Client: How can a small helical binder grip the face of a β-sheet where greasy side chains lie among polar and charged ones? My target is a lipocalin-like domain-containing protein from unclassified Desulfobacterales.

Target: MKTFKIALFLVLMTILQTGCGTMNNAPGGNVPEDIRRVFVGMWEGEYVDHEGNLLRTWMQNRSEDGTYTIVFFHHTEEGIYKSTQKGKWWIDRHRFYEIAPDVMEEPEIYRFEILSENEIRFRSIVKDYEFIDRRIQDCHDVETI

Starting minibinder: RAFDFAQFKNPEQALAFSKYFSQQLKEIKKKRAEENDDGSGSISSDEFLEIFEELLDEFEKSQ

The two are predicted to dock like this:
Amino acid sequence: MKTFKIALFLVLMTILQTGCGTMNNAPGGNVPEDIRRVFVGMWEGEYVDHEGNLLRTWMQNRSEDGTYTIVFFHHTEEGIYKSTQKGKWWIDRHRFYEIAPDVMEEPEIYRFEILSENEIRFRSIVKDYEFIDRRIQDCHDVETI
Amino acid sequence: RAFDFAQFKNPEQALAFSKYFSQQLKEIKKKRAEENDDGSGSISSDEFLEIFEELLDEFEKSQ
Repeated sequence: MKTFKIALFLVLMTILQTGCGTMNNAPGGNVPEDIRRVFVGMWEGEYVDHEGNLLRTWMQNRSEDGTYTIVFFHHTEEGIYKSTQKGKWWIDRHRFYEIAPDVMEEPEIYRFEILSENEIRFRSIVKDYEFIDRRIQDCHDVETI
Repeated sequence: RAFDFAQFKNPEQALAFSKYFSQQLKEIKKKRAEENDDGSGSISSDEFLEIFEELLDEFEKSQ
């Protein structure tokens, strides 16, 4: 019973939020809510350098309120280090922004390509750096192994 | 904030933790959705980190 009320309520909230740019509860940006919503949730990824070395992996949560927490595993010759960043994310038109004030002086800025609801490619606008975030999903996604 | 070593022996253990985390987190979200009408099982950024650290500790003890 309560589950049906929640599902109906969420649908109504989504419909009401599709108008007139009322998506201002996150740091600045003009983007349709249906596009922004794709970025919300839990994501994982990895970065491999140009030589094929796995340098880091991560797991993160991007919240609807425009906050995020990311945990990196850094793969080094001395071992695997863990680090955490917290900050804010937002989208302005076709650019993705994130800032973790404890470690960044200015936002990181990416162009993005939504490959599916479960995969987003990011490319830095200033560095030769790109990666894919993959949505953390049902454990049965690996059924074909 | 100082770096913490993860006690993973190799990259395969890091990947195994990622799978373990995803499974446990999904079950936590399911339980919250059953117990909380307006919460729907959502996990805040602060809750995510707390759960991550707890699961990492449990995973490392099981190795």

Consultant: It has to cover the greasy patches without stranding polar groups. Every structure and binding effect here is a judgment drawn from computer modelling, not a measurement. Mutated residues are always the binder's, and the partners they touch are the target's.

Client: Take Ala6 to Glu, Phe8 to Ala and Phe21 to Tyr. The loop residues Ala6 and Phe8 touch target Phe73 and Ile80, while Phe21 in the first helix meets Met59.

Consultant: This variant scores far below the starting design, with no reliable placement on the target. Adding charge and removing a ring beside a greasy patch may be costly, though no mutation is tested alone.

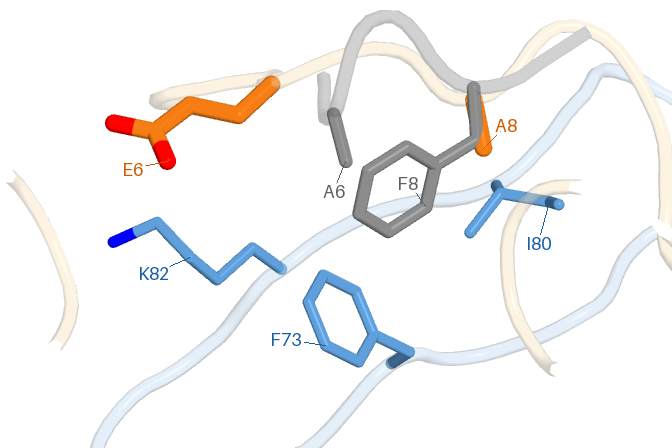
Ala6 to Glu and Phe8 to Ala near target Phe73, Ile80 and Lys82, with old side chains gray, new ones orange and target residues blue. Only one of the repeated predictions is pictured each time, with dashes for its possible hydrogen bonds; some don't hold up in repeat predictions, and the text doesn't count them.

Client: And Ala6 to Val alone? The alanine touches Phe73 and makes a backbone hydrogen bond with Ile80.

Consultant: That is predicted to be helpful, and the variant becomes the parent sequence. Valine keeps the bond and nestles against Phe73, Ile80, Tyr81 and Lys82. Its branched side chain probably fills the space better and suits strand-like pairing.

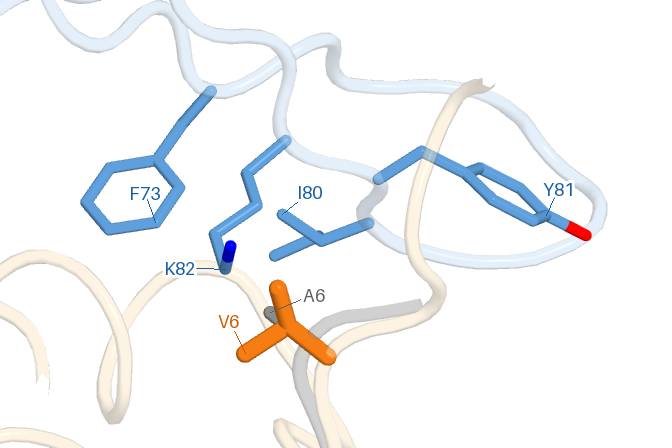
Ala6 to Val with target Phe73, Ile80, Tyr81 and Lys82.

Client: What about Asp4 to Glu, Lys26 to Arg and Phe48 to Ile? Asp4 pairs with Lys82, Lys26 touches Asp138 and His140, and Phe48 in the second helix covers Met42, Met59, Gln60, Asn61 and Thr69.

Consultant: The trio scores far below the parent sequence and finds no dependable pose. Losing the broad ring is one suspect, but the cause is unresolved.

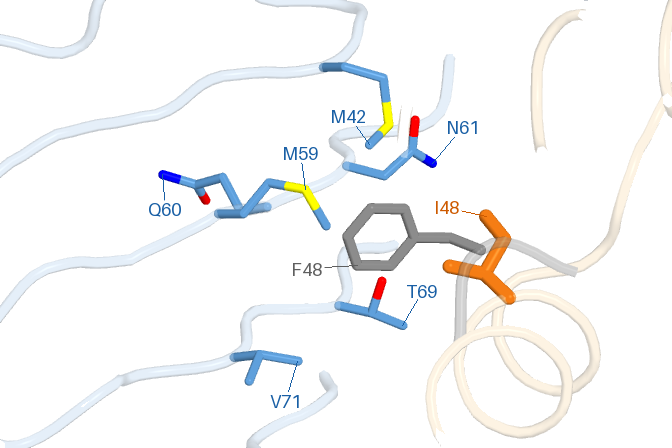
Phe48 to Ile with target Met42, Met59, Asn61 and Thr69.

Client: Consider Phe8 to Leu, Lys29 to Arg and Leu56 to Tyr. Phe8 spans Phe73 and Ile80, Lys29 forms a salt bridge with Asp138, and Leu56 rests on Lys82.

Consultant: Together they are predicted to be very harmful. Arg29 keeps the bridge, but Leu8 misses Ile80, Tyr56 moves to Phe73, and binder Val6 loses Phe73 and Tyr81. The loop's packing seems disturbed.

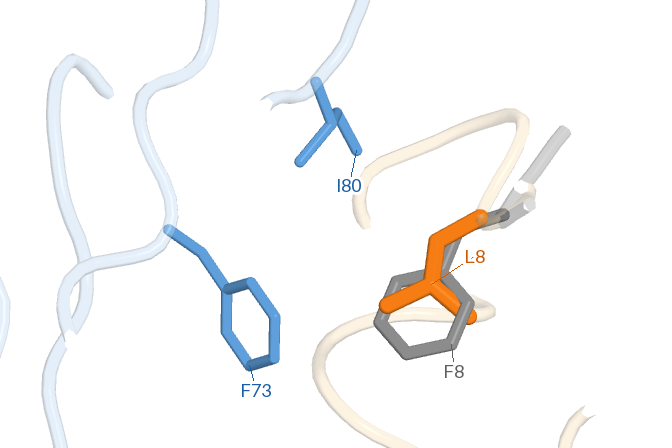
Phe8 to Leu with target Phe73 and Ile80.

Client: How about Phe3 to Met, Ser45 to Gln and Leu49 to Ala? Phe3 touches His74 and Ser83, Ser45 hydrogen-bonds to Ser63, Thr67 and Thr69, and Leu49 meets Thr69 and Thr84.

Consultant: It scores about level with the parent sequence. Met3 touches His74 and Tyr81, Gln45 adds bonds to Asn61, and Ala49 only grazes Lys86. Gains and losses may cancel.

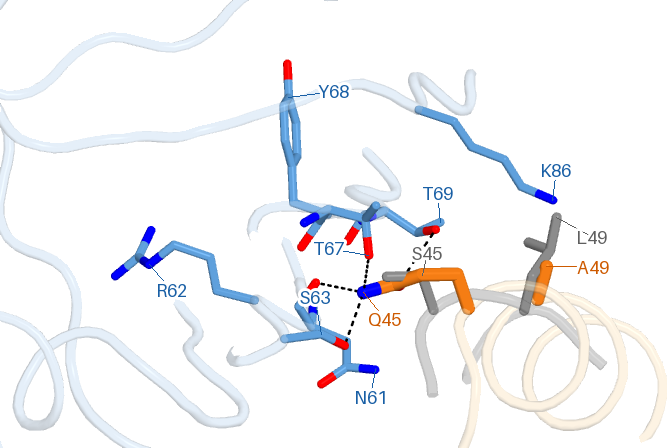
Ser45 to Gln and Leu49 to Ala with target Asn61, Ser63, Thr67, Thr69 and Lys86.

Client: And Asp4 to Val? The aspartate holds Lys82 by a salt bridge and a backbone hydrogen bond.

Consultant: The swap is predicted to be harmless. Only the backbone bond survives, so the charge pair seems dispensable.

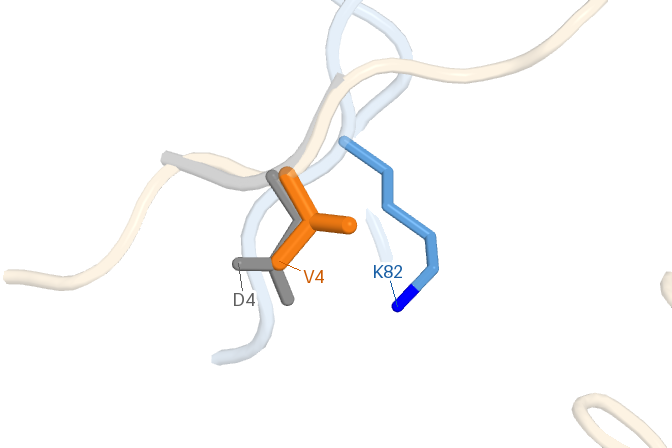
Asp4 to Val with target Lys82.

Client: What of Lys26 to Tyr with Ser45 to Asn? Lys26 lies against Asp138 and His140, and Ser45 bonds to Ser63, Thr67 and Thr69.

Consultant: This pair scores above the parent sequence and replaces it. Tyr26 touches His140, while Asn45 bonds to Asn61, Ser63, Thr67 and the Thr69 backbone. An amide both donates and accepts hydrogen bonds, which may suit this polar patch, though either mutation could be responsible.

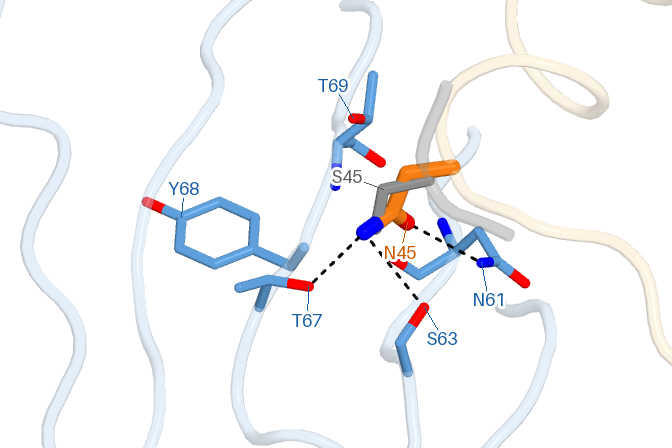
Ser45 to Asn with target Asn61, Ser63, Thr67, Tyr68 and Thr69.

Client: Now Asp4 to Glu, Asn10 to Gly and Ser18 to Met? Asp4 pairs with Lys82, the loop's Asn10 brushes Ile80, and Ser18 in the first helix bonds to Glu44.

Consultant: The set is predicted to be helpful, so all three carry forward. Glu4 and Gly10 keep the old contacts, while Met18 lies across Glu44, Thr57 and Met59. Its longer reach may contribute, but it isn't isolated.

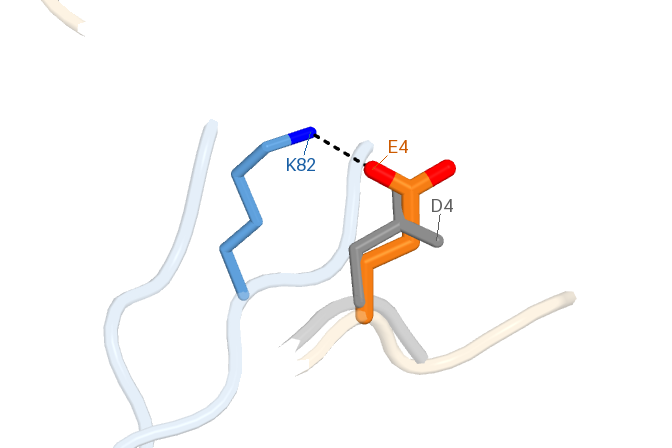
Asp4 to Glu with target Lys82.

Client: Take Ser22 to Asp and Phe48 to Glu. Ser22 bonds to the Gln137 backbone, and Phe48 covers the patch around Met42 and Met59.

Consultant: The variant scores far below the parent sequence, and its position on the target is uncertain. Burying a carboxylate against methionines is probably costly, and Asp22 might also be repelled by nearby target acids.

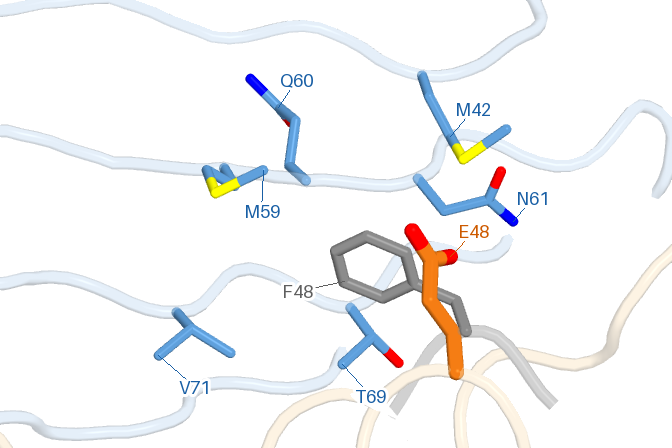
Phe48 to Glu, overlaid on the parent's pose, with target Met42, Met59, Asn61 and Thr69.

Client: How about Phe3 to Met, Gln7 to Pro and Tyr26 to Lys? Phe3 touches His74, Tyr81 and Ser83, Gln7 has no lasting partner, and Tyr26 now meets Asp138.

Consultant: They are predicted to be harmless. Met3 keeps His74 and Tyr81, while Pro7 and Lys26 make no stable contact. This hints that Asn45 mattered more than Tyr26 earlier.

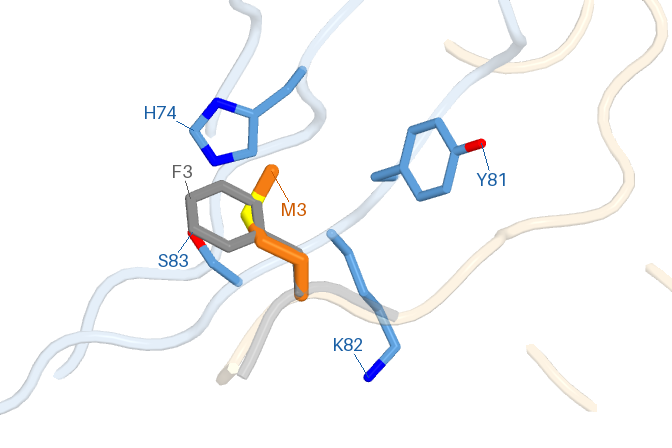
Phe3 to Met with target His74, Tyr81 and Ser83.

Client: And Phe3 to Met by itself, where the ring has those same partners?

Consultant: Again it scores level with the parent sequence. Methionine retains only His74, suggesting the ring's other contacts add little.

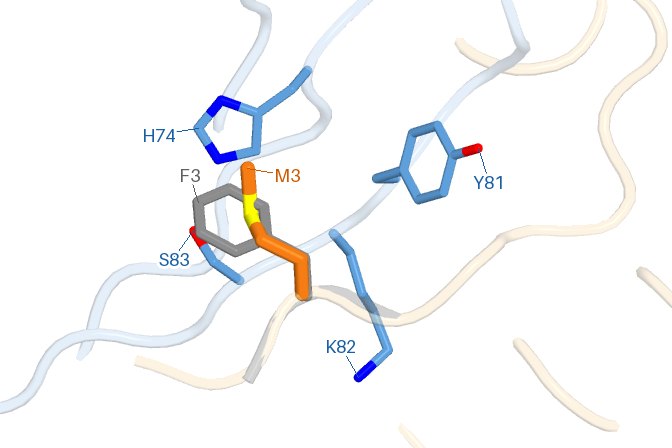
Phe3 to Met with target His74, Tyr81, Lys82 and Ser83.

Client: Consider Tyr26 to Trp, Phe48 to Val and Leu56 to Phe. Tyr26 touches Asp138, Phe48 covers the methionine patch, and Leu56 leans on Lys82.

Consultant: Overall, they are predicted to be neutral. Val48 keeps just Met59 and Asn61, Trp26 spreads over Ile136, Gln137 and Asp138, and Phe56 stays on Lys82. The new rings may compensate, so position 48 need not always be aromatic.

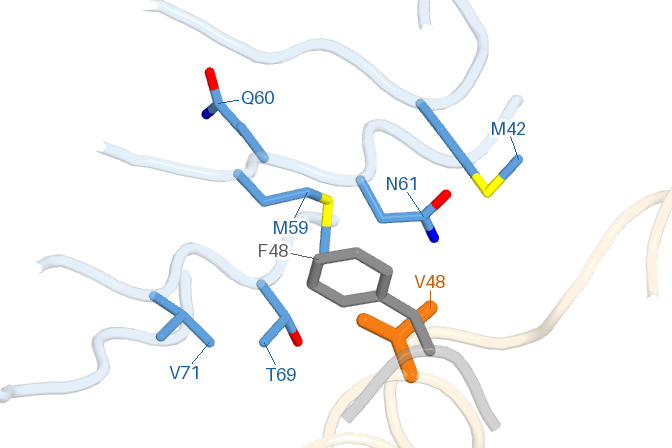
Phe48 to Val with target Met42, Met59, Asn61 and Thr69.

Client: What about Met18 to Arg? The methionine lies on Glu44, Thr57 and Met59.

Consultant: It scores about the same as the parent sequence. Arginine gains a salt bridge with Glu46 and a bond to the Gly45 backbone, but nears the like-charged Arg134, which may offset them.

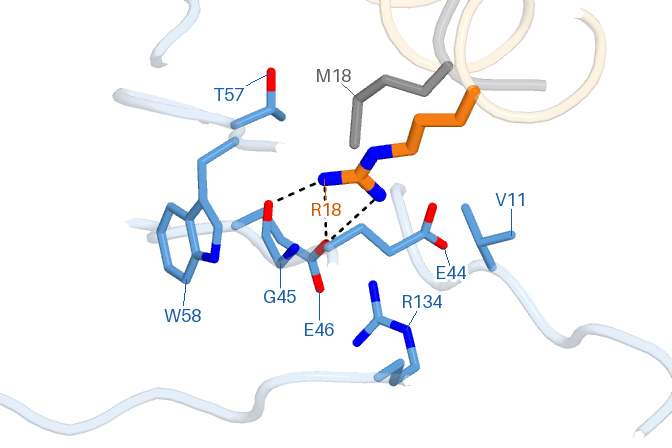
Met18 to Arg with target Glu44, Gly45, Glu46, Thr57 and Arg134.

Client: And Met18 to Ile, Tyr26 to Phe and Leu49 to Ile? Met18 has those same partners, Tyr26 touches Asp138, and Leu49 touches Thr84.

Consultant: These are predicted to be harmless. Ile18 meets Thr57, Met59 and Phe73, Phe26 adds Gln137, and Ile49 shifts to Thr69. Similar side chains apparently trade comparable contacts.

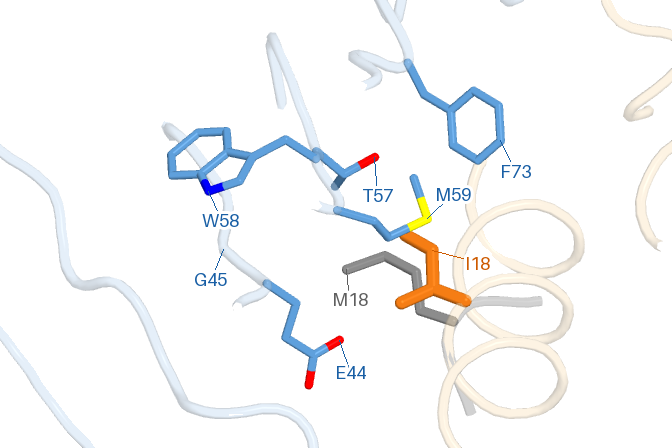
Met18 to Ile with target Thr57, Met59 and Phe73.

Client: Take Phe5 to Tyr and Lys29 to Met. Phe5 in the loop rests on Tyr81, and Lys29 in the first helix pairs with Asp138.

Consultant: The variant scores on a par with the parent sequence. Tyr5 stays on Tyr81, and Met29 exchanges the salt bridge for contact with Met42, seemingly an even trade.

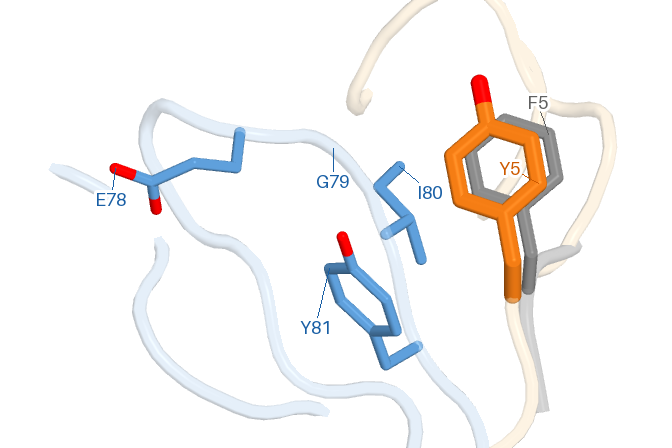
Phe5 to Tyr with target Glu78, Gly79, Ile80 and Tyr81.

Client: How about Pro11 to Ser, Leu25 to Met and Lys29 to Met, all in the first helix? Pro11 touches Leu54, Leu25 meets Met42 and Asp138, and Lys29 pairs with Asp138.

Consultant: This scores above the parent sequence and takes its place. Ser11 hydrogen-bonds to His75, both methionines settle on Met42, and binder Ser22 gains a bond to Glu44. Met29 brought no gain alongside Tyr5, so the other mutations, or the combination, probably matter.

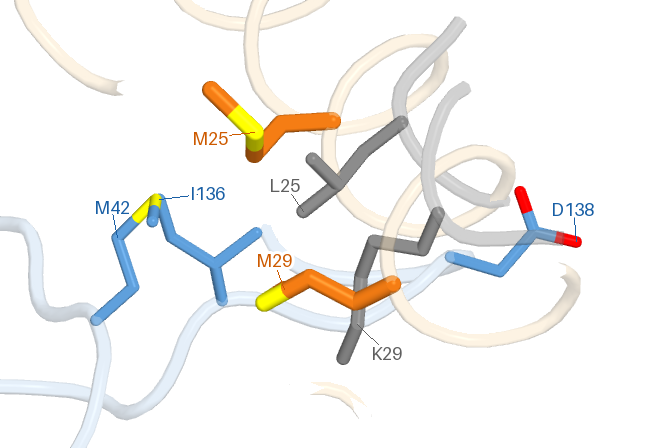
Lys29 to Met and Leu25 to Met with target Met42, Ile136 and Asp138.

Client: What of Phe21 to Trp, Phe48 to Pro and Glu53 to Arg? Phe21 touches Met42, Met59 and Ile136, Phe48 covers the methionine patch, and Glu53 pairs with Lys82.

Consultant: That combination is predicted to be harmful. Trp21 shifts to Met59 and Val71, Pro48 keeps only Met42, Arg53 has no steady partner, and binder Val6 loses much of its packing. Proline may distort the second helix, and arginine may repel Lys82.

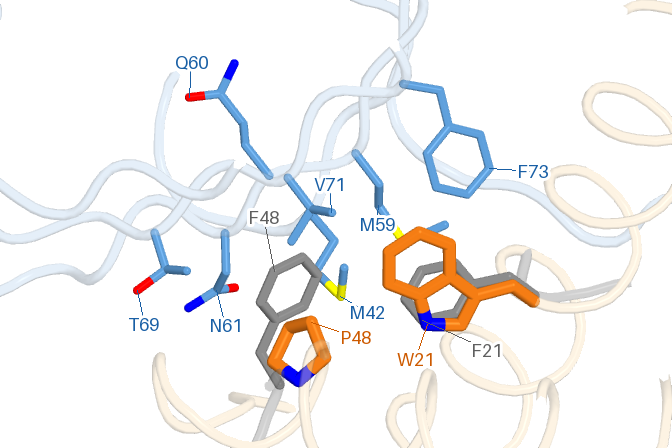
Phe48 to Pro and Phe21 to Trp with target Met42, Met59, Val71 and Phe73.

Client: And Met18 to Gln? The methionine now touches Thr57, Met59 and Phe73.

Consultant: It scores even with the parent sequence. Glutamine meets Glu44 and Met59 and bonds to the Gly45 and Trp58 backbones, so polar contacts can apparently substitute for greasy ones here.

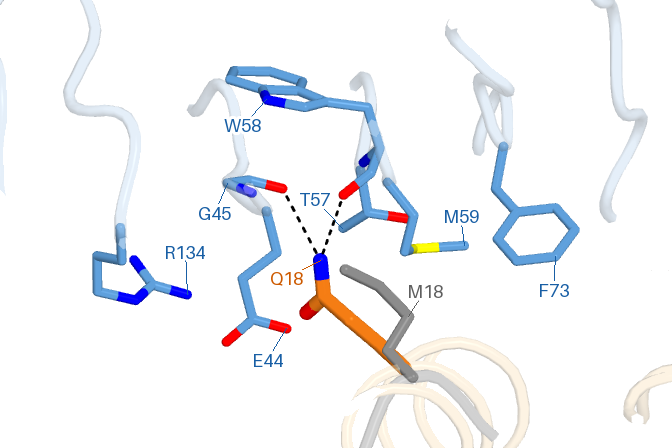
Met18 to Gln with target Glu44, Gly45, Trp58 and Met59.

Client: Which design comes out best?

Consultant: The one carrying Glu4, Val6, Gly10, Ser11, Met18, Met25, Tyr26, Met29 and Asn45. It scores far above the start, with a confidently predicted interface.

Final design: RAFEFVQFKGSEQALAFMKYFSQQMYEIMKKRAEENDDGSGSISNDEFLEIFEELLDEFEKSQ

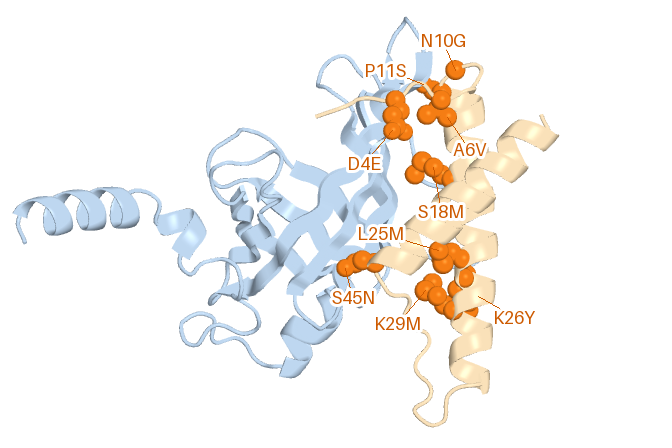
The final complex, with the target pale blue, the binder pale orange and side chains changed from the start as orange spheres.

Client: So what does this target want?

Consultant: The predictions favor a binder loop that pairs its backbone with target Ile80 and Lys82, with Val6 and Phe8 covering Phe73 and Ile80. Valine at 6 is the only gain traced to a single mutation. They also favor hydrophobic side chains at binder positions 21, 25, 48 and 52 over the target's Met42, Met59 and Val71, and a hydrogen-bonding residue such as Asn45 beside target Asn61, Ser63 and Thr67. Binder positions 3, 4, 18 and 26 accept varied side chains, and the salt bridges from 4 and 29 look optional. Avoid charge at 6 or 48, proline at 48 and shrinking Phe8, although those warnings all come from combined mutations.